# Reading an Interface Through Its Mutations: A Minibinder Against a DinB Protein

The most distinctive feature of this site is a tyrosine on a target loop, an aromatic ring that several binder side chains approach at once. Around it lie charged residues of both signs and a helix with a greasy stripe. The target is damage-inducible protein DinB from an Ignavibacteriota bacterium, and the sequence shown may be one domain of it. The binder is a 94-residue helical minibinder.

Target sequence: MKKYFLDLFEYNNWANDKIIFKLKNVNHNFDGLDPHKIFSHIIAAQDTWLERVKGTKSYNIFLWDEYSIQELEVLSINSHKGWNKFITRMIDKKFEKLCVYKNSKGEENSRSYQDIFQHVINHSTYHRGQINQILRMNNIEPVIIDFIYYC

Starting binder sequence: MSEELEEGLEELLELMKKANELYERSFDEDKEEEVSKELEEVAKEIVELMKKLAEKDAKKVLEKMFEYAKEHGAVALRLPRVRKMIKALEELLK

This is the structural model for those sequences.
């Protein structure tokens, strides 16, 4: 479990880096759905889930806000470092255990750690797909981020 | 870069370091409220210093903050007060 998820989060970081590079080099006025907002959501969700699995009730809960691409680059680097550190420190028997957390409505929920890790990967992949769709709709070359091109 | 700006930037980065260290202490049992209060005070200090330094070079302030955060931790960038100031400086630099 540990190696499997560490490898998936390395892929996730590689794919996010590709998106960051593209967005830093696109000079386009996006009307409606803005890929910067979607990427902000990817990073915010990654950090929100990291705080939940760490059990931190700190002031550092990531705000659901719009970030510049310069900010997102910094936050993405730190998000990946945090996830790598957390998973590296986990003991194998804990992956199937329930993590108890509060959702965005303040309601108590529980999910296994491994399901949360998979959700973070799937959620980011889904939204990166949305970014590519928006790029194509604006006649901008999409980013090549399918997992098979990483491995 | 002026000596005043350079010294101010070093002070700013020390406050960012303090925020990172306080965050690490938030994992200690029974320290959540204490850490939250201390982070709020650090956030106020960061913002006041950013305002002062930005009068000289707003672009350099953000560059140094982002450079430091990439290497050492981005806790300060997540604090609501600091985020509001970053947004203001980024808008100014457009």
């Amino acid at each position: 479990m540990k190696k499997y998820f560490l490898d998936l989060f390395e892929y996730n970081n590689w794919a996010n880096d590709k998106i960051i590079f593209k967005l830093k080099n696109v000079n386009h006025n996006f009307d409606g759905l803005d890929p910067h907002k979607i990427f902000s959501h990817i990073i915010a969700a990654q950090d929100t889930w990291l705080e939940r699995v760490k059990g931190t009730k700190s002031y550092n809960i990531f705000l659901w806000d719009e970030y510049s691409i310069q900010e997102l680059e910094v936050l993405s680097i730190n998000s990946h470092k945090g996830w790598n550190k957390f998973i590296t420190r986990m003991i194998d028997k804990k992956f199937e255990k329930l993590c108890v957390y509060k959702n965005s409505k303040g309601e108590e929920n529980s999910r296994s750690y491994q399901d949360i890790f998979q959700h973070v990967i799937n959620h980011s992949t889904y939204h990166r797909g949305q970014i590519n769709q928006i790029l194509r709709m604006n006649n901008i070359e999409p980013v090549i981020i399918d997992f098979i091109y990483y491995c | 870069m002026s000596e005043e700006l350079e010294e101010g930037l070093e002070e700013l980065l020390e406050l960012m370091k303090k925020a990172n260290e306080l965050y690490e202490r938030s994992f200690d049992e029974d320290k959540e409220e204490e850490v939250s209060k201390e982070l709020e005070e650090v956030a106020k200090e960061i913002v006041e210093l950013m305002k002062k330094l930005a009068e000289k070079d707003a672009k350099k302030v953000l560059e140094k903050m982002f450079e430091y955060a990439k290497e050492h931790g981005a806790v300060a960038l997540r604090l609501p007060r600091v985020r509001k100031m970053i947004k203001a400086l980024e808008e100014l630099l457009k």

The tyrosine is target Y59. In the starting design, binder L39, L79 and P80 rest against it, and binder E40 hydrogen-bonds to it. Elsewhere, binder R78 and R83 form salt bridges with target acids, while binder L77 lies against target V74. Both the structures and the binding effects described here are computed, not measured at the bench. Each variant is compared with the best design so far.

## 1. Y23K/S36E/R81H

Three mutations arrive together. On the binder's first helix, Y23 hydrogen-bonds to target E51 and rests against it. S36, on helix 2, has only slight contact with target Y59. R81, on helix 5, has no steady target contact.

Variant Y23K/S36E/R81H is annotated as affinity-enhancing, by prediction, and becomes the best design so far.

K23 now forms a salt bridge with target E51 and lies against Y59. E36 forms one with target K57 and also reaches Y59, while H81 still touches nothing steadily. Binder R78 shifts its salt bridge from target E51 to D47. A likely reason for the gain is that both new contacts pair opposite charges.

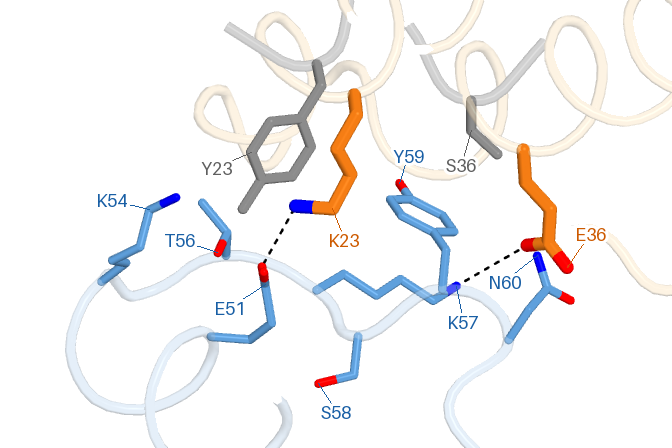
Close-up of Y23K and S36E, with the old side chains in gray, the new ones in orange and target residues, including E51, K57 and Y59, in blue. Only one of the repeated predictions is pictured each time, with dashes for its possible hydrogen bonds; the description keeps to bonds found in a majority of the models.

## 2. A74G/P80L

Two changes are made to the binder: A74G and P80L. A74, on helix 4, lightly touches target V74, L75 and N78. P80, at helix 5, rests against target N60.

The predicted outcome for binding is a steep decline, so the best design so far stands.

The model no longer settles on a reliable arrangement of the two proteins, so no new contacts can be read. Glycine makes helices more flexible and proline restrains the backbone, so either mutation may have loosened the binder's shape. The pair cannot be separated.

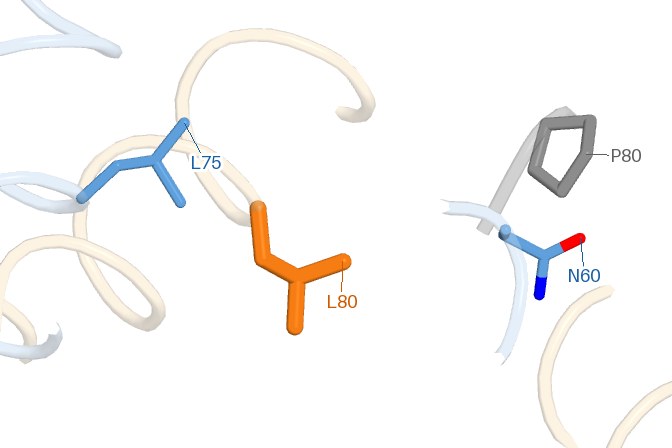
Close-up of P80L, with the variant laid onto the earlier design's pose, near target N60 and L75.

## 3. E71Y/L77N

Binder E71, on helix 3, makes slight contact with target K81. Binder L77, on helix 4, lies against target V74. The mutations put tyrosine at the first position and asparagine at the second.

As a result of E71Y/L77N, predicted affinity decreases greatly, and the mutations are not carried forward.

Y71 keeps the slight touch on target K81, but N77 has no steady target contact. Binder E36 also loses its contact with Y59, although R83 gains a salt bridge with target E71. The likeliest reason is that polar asparagine is a poor partner for a greasy valine, though E71Y may contribute.

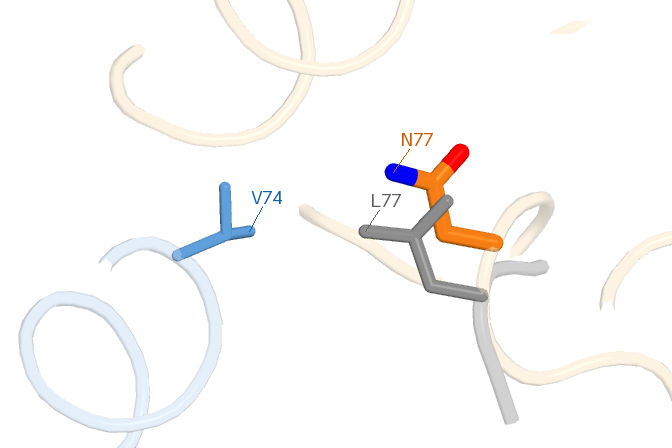
Close-up of L77N beside target V74.

## 4. L39F/L77F/K87Y

This variant adds three aromatic rings. Binder L39, on helix 2, rests against target Y59, and L77 rests against target V74. K87, on helix 5, has slight contact with target E66.

Judged against the best design so far, L39F/L77F/K87Y is predicted to confer diminished binding to the target, and it is set aside.

F39 reaches more of the target than leucine did, touching Y59, I61 and F62. F77 stays against V74, while Y87 loses steady contact. Binder F27 no longer meets target T56, and P80 no longer meets N60. The contacts do not clearly explain the decline; one possibility is that the larger rings disturb their neighbors.

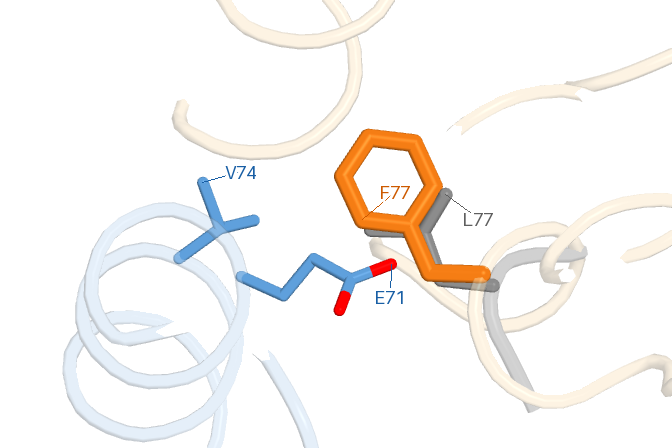
Close-up of L77F, with target E71 and V74.

## 5. V47A/A69G

Both mutations trim a side chain. V47, on helix 2, has no steady target contact. A69, on helix 3, hydrogen-bonds to target N78 through its backbone.

Judged against the best design so far, the V47A/A69G variant's hold on the target is predicted to be firmer, and both mutations are carried forward.

G69 keeps the backbone hydrogen bond to target N78, and A47 still touches nothing steadily. Binder R83 loses its packing against target D65 but keeps their salt bridge. No new contact accounts for the improvement, so its cause stays open.

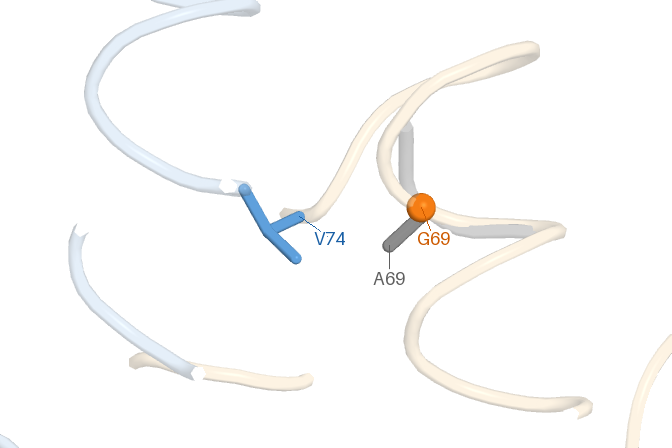
Close-up of A69G, with target V74.

## 6. L39V/G73F/R83H

Binder L39 rests against target Y59, and G73, in a loop, lightly touches target N78. R83, on helix 5, forms a salt bridge with target D65, hydrogen-bonds to the backbone of E66 and lies against Y67. The mutations are L39V, G73F and R83H.

Variant L39V/G73F/R83H is annotated as affinity-lowering, again by prediction, and the best design so far is unchanged.

V39 loses steady contact with Y59, as do binder S26 and V35. F73 lies against target N78. H83 hydrogen-bonds to target D65 and E71 and still meets Y67, but the salt bridge is gone. The shorter valine probably reaches the tyrosine less well, although the other two mutations may share the cost.

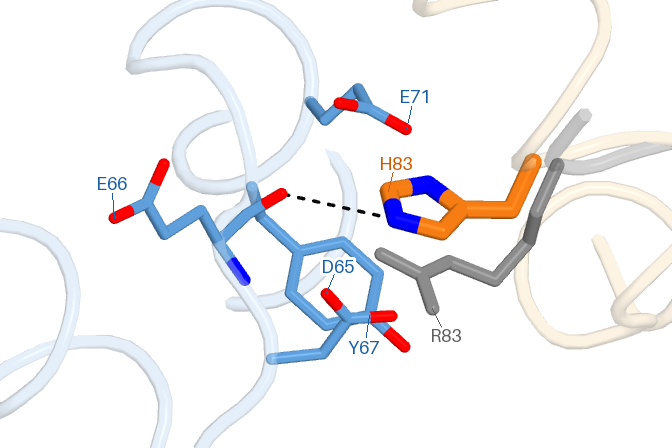
Close-up of R83H among target D65, E66, Y67 and E71.

## 7. L22I/S26G/E90Q

Three changes are made to the binder: L22I, S26G and E90Q. L22, on helix 1, has no steady target contact, while S26, on the same helix, rests against target Y59. E90, on helix 5, hydrogen-bonds to target S68 but sits close to target E71, which carries the same charge.

The predicted outcome for binding is an improvement, and this variant becomes the best design so far.

G26 now makes a backbone hydrogen bond to target Y59. Q90 keeps the hydrogen bond to S68, and I22 remains without steady contact. Binder K23 ends up near target K54, a like-charge pairing that does not prevent the gain. Neutral glutamine plausibly helps by removing the repulsion from target E71, but the three mutations are not tested apart.

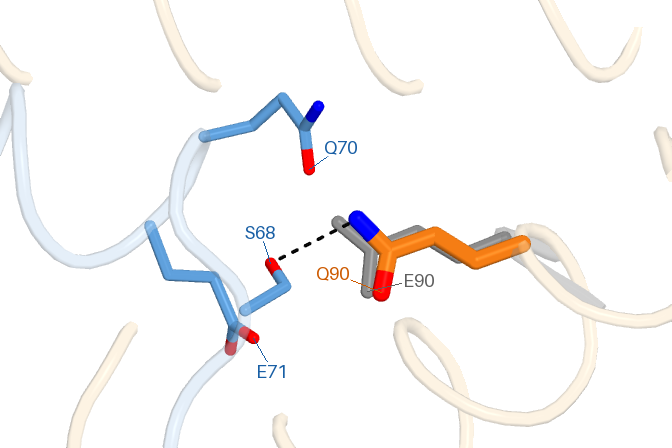
Close-up of E90Q, with target S68, Q70 and E71.

## 8. E36D/L77D/R83Y

Binder E36 forms a salt bridge with target K57 and touches Y59. L77 lies against target V74. R83 holds D65 by a salt bridge, bonds to the backbone of E66 and rests against D65 and Y67. Here they become aspartate, aspartate and tyrosine.

As a result of E36D/L77D/R83Y, predicted affinity falls greatly, and nothing is carried forward.

The model finds no dependable placement for this variant, so its contacts cannot be compared. A plausible contributor is L77D, which sets a negative charge where a greasy side chain faced valine; R83Y also removes a positive charge opposite D65.

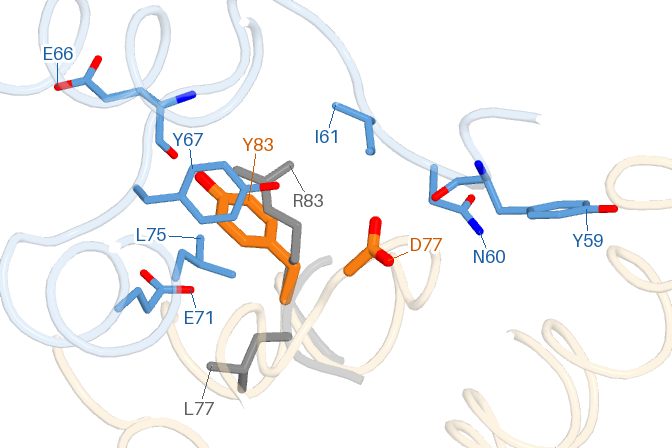
Close-up of L77D and R83Y, with the variant laid onto the earlier design's pose, near target Y67, E71 and L75.

## 9. K23R/F27W/R78L

Binder K23 forms a salt bridge with target E51 and rests against Y59. F27, also on helix 1, lies against target T56. R78, on helix 4, has a salt bridge with target D47, a hydrogen bond to Y67, and contact with I61 and L75. The mutations are K23R, F27W and R78L.

Judged against the best design so far, K23R/F27W/R78L is predicted to confer much weaker binding to the target, so it is dropped.

R23 keeps the salt bridge but loses Y59. W27 still meets T56. L78 touches F62 and L75, with nothing left to pair with D47. Loss of arginine's charge is a likely reason, though the variant does not isolate it.

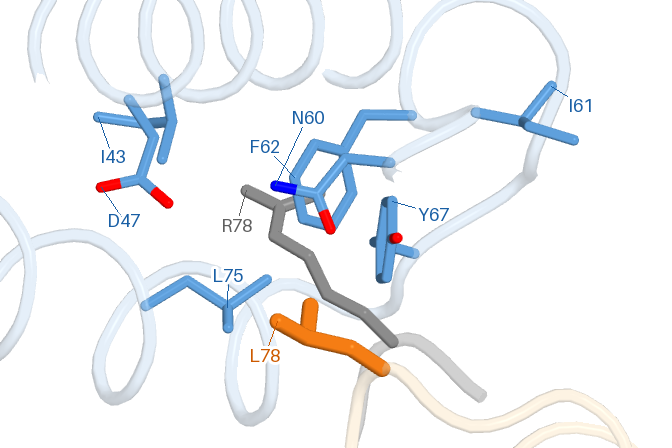
Close-up of R78L, with target D47, Y67 and L75.

## 10. G73T/A74Y/R78H

Binder G73 lightly touches target N78, and A74 lightly touches V74, L75 and N78. R78 joins target D47 by a salt bridge, hydrogen-bonds to Y67 and rests against I61 and L75. The variant places threonine, tyrosine and histidine at these positions.

Judged against the best design so far, the G73T/A74Y/R78H variant's hold on the target is predicted to be far looser, and the earlier design is retained.

T73 has no steady contact, while Y74 lies against L75 and N78. H78 hydrogen-bonds to both D47 and Y67 and keeps I61 and L75. Elsewhere, binder E36 loses its salt bridge with K57. Since H78 keeps the same partners, the bulk of Y74 in a tight spot is one possible cause.

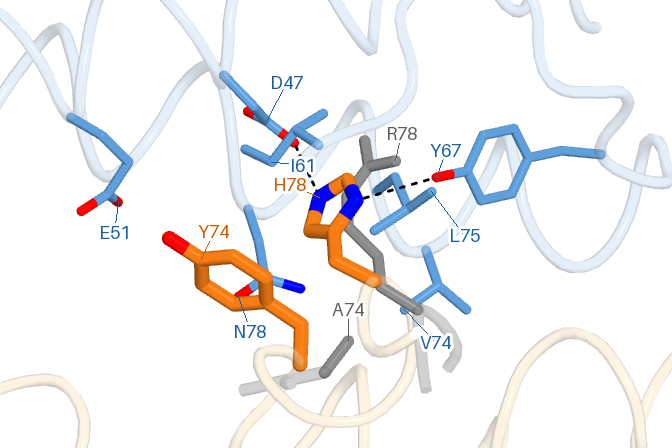
Close-up of R78H and A74Y, with target D47, Y67, L75 and N78.

## 11. G26T/G69I/L77K

Two glycines and a leucine change. G26 makes a backbone hydrogen bond to target Y59, and G69 makes one to target N78. L77 rests against target V74.

Variant G26T/G69I/L77K is annotated as strongly affinity-lowering in the predictions, and it is not kept.

No trustworthy docked arrangement emerges, so the new contacts are unknown. Lysine's charge opposite valine is a likely problem, and the added bulk at both glycines may be another.

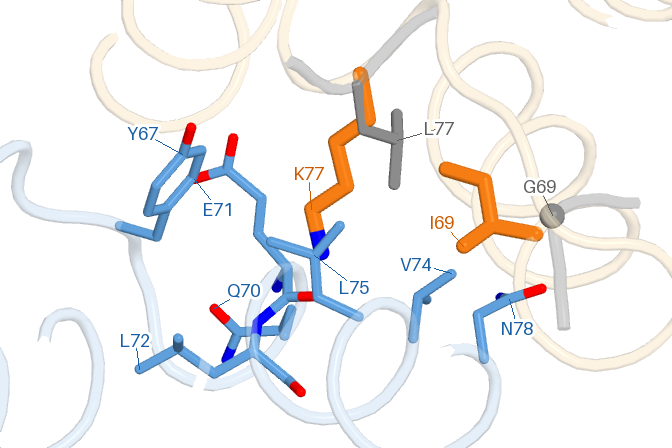
Close-up of L77K and G69I, with the variant laid onto the earlier design's pose, near target V74, L75 and N78.

## 12. L77N/R78K

Two changes are made to neighboring binder residues: L77N and R78K. L77 lies against target V74. R78 forms a salt bridge with target D47, hydrogen-bonds to Y67 and touches I61 and L75.

The predicted outcome for binding is a severe decline, and the best design so far remains in place.

N77 retains only slight contact with V74. K78 forms salt bridges with both D47 and E51 and still meets L75, but loses Y67 and I61. Positive charge at position 78 is therefore not enough to rescue the pair, perhaps because polar N77 suits valine poorly.

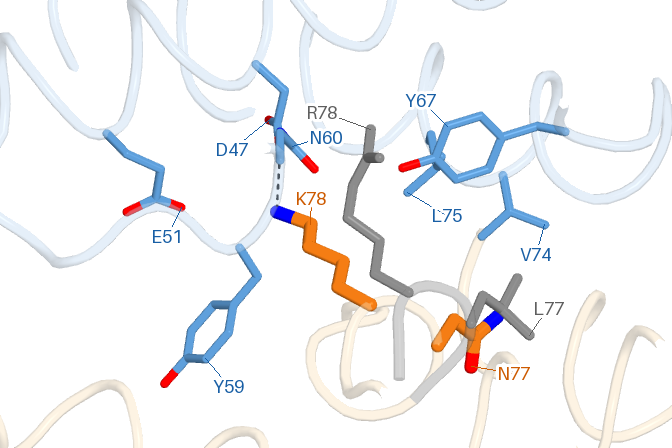
Close-up of R78K and L77N, with target D47, E51, Y67 and V74.

## 13. E36M/L39I

Both mutations lie on helix 2, facing target Y59. Binder E36 touches that tyrosine and forms a salt bridge with target K57; L39 rests against the same ring. They become methionine and isoleucine.

As a result of E36M/L39I, predicted affinity decreases, and the mutations are rejected.

M36 still meets Y59 but cannot pair with K57's charge. I39 has only slight contact with Y59. Binder E32 picks up a salt bridge with K57, yet the variant still falls short. Loss of the negative charge at position 36 is a reasonable suspect, alongside the weakened contact at 39.

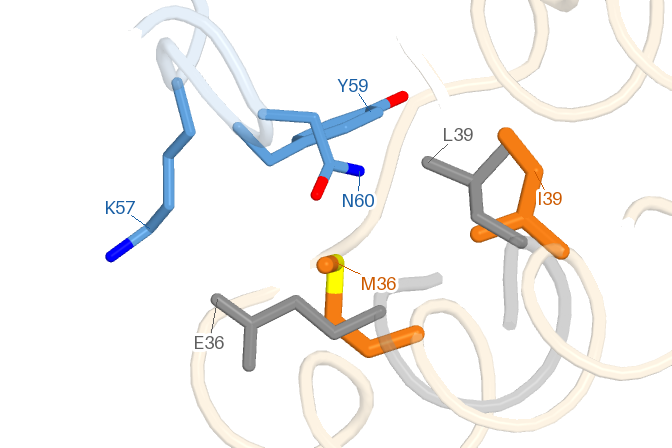
Close-up of E36M and L39I, with target K57, Y59 and N60.

## 14. E29Y/R78F

Binder E29, in a loop, has no steady target contact. R78 pairs with target D47, hydrogen-bonds to Y67 and rests against I61 and L75. The mutations are E29Y and R78F.

Judged against the best design so far, E29Y/R78F is predicted to confer greatly diminished binding to the target, and it goes no further.

Y29 still touches nothing steadily. F78 gains wide contact, meeting N60, I61, Y67, E71 and L75, but has no charge to offer D47. That loss probably outweighs the extra aromatic contact.

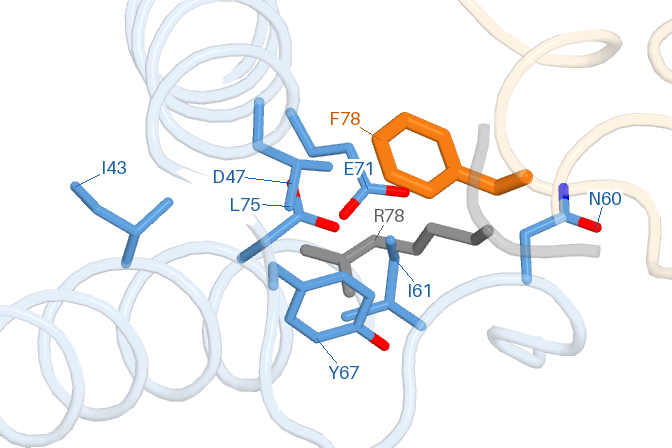
Close-up of R78F, with target D47, I61, Y67 and L75.

## 15. V35I/E36F/R78L

Binder V35 and E36 both rest against target Y59, and E36 also forms a salt bridge with K57. R78 pairs with target D47, hydrogen-bonds to Y67 and touches I61 and L75. The variant replaces all three with uncharged, greasy residues.

Judged against the best design so far, the V35I/E36F/R78L variant's hold on the target is predicted to be much looser, and the mutations are discarded.

I35 loses steady contact with Y59, F36 keeps it, and L78 retains only L75. Two salt bridges vanish together, a likely reason for the size of the drop.

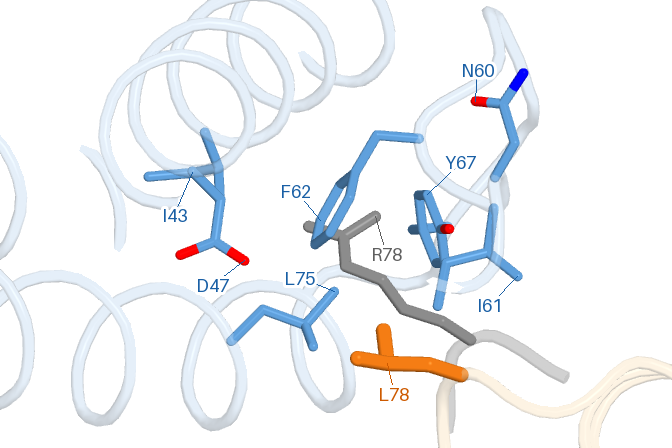
Close-up of R78L, with target D47, I61, Y67 and L75.

## The final design

The overall best is the L22I/S26G/E90Q variant, which also carries Y23K/S36E/R81H and V47A/A69G. It is predicted to bind far better than the starting design.

Final binder sequence: MSEELEEGLEELLELMKKANEIKERGFDEDKEEEVEKELEEVAKEIAELMKKLAEKDAKKVLEKMFEYGKEHGAVALRLPHVRKMIKALQELLK

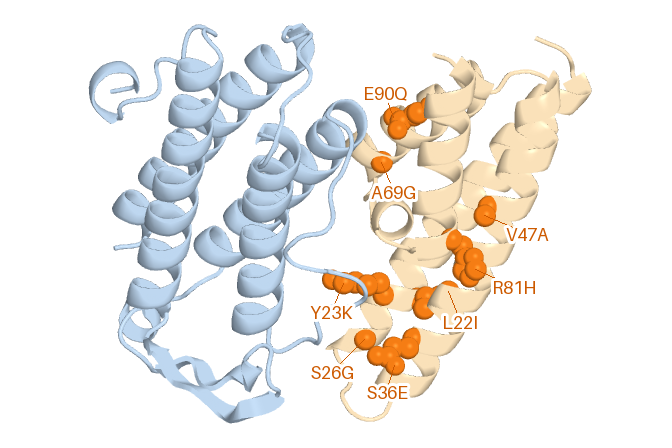
The whole final complex, with the target in pale blue, the binder in pale orange and side chains that differ from the start as orange spheres.

## What this target wants from a binder

The predictions favor a greasy patch framed by well-matched charges. Most mutations were tested in groups, so these lessons are tendencies rather than proofs.

Position 77 wants leucine against target V74. Every variant with asparagine, aspartate or lysine there fares far worse, and the one with phenylalanine fares worse. Position 78 wants arginine, which combines charge for D47 with contact to Y67, I61 and L75. Leucine, histidine, lysine and phenylalanine all appear in strongly weakened variants.

Around target Y59, leucine at position 39 is favored over phenylalanine, valine or isoleucine. Glutamate at 36 serves both Y59 and K57, and lysine at 23 pairs with E51. Arginine at 83 suits the acidic loop at D65; histidine and tyrosine there accompany losses.

Small residues suit positions 26, 69 and 74, with glycine at the first two and alanine at the third. Proline at 80 is best left alone, and neutral glutamine at 90 keeps S68 without crowding target E71 with a like charge.

What to avoid is polarity or charge facing V74, the loss of charge facing D47 or K57, and the assumption that more contact means a better binder: F39 and F78 both gain contacts in variants predicted to be weaker.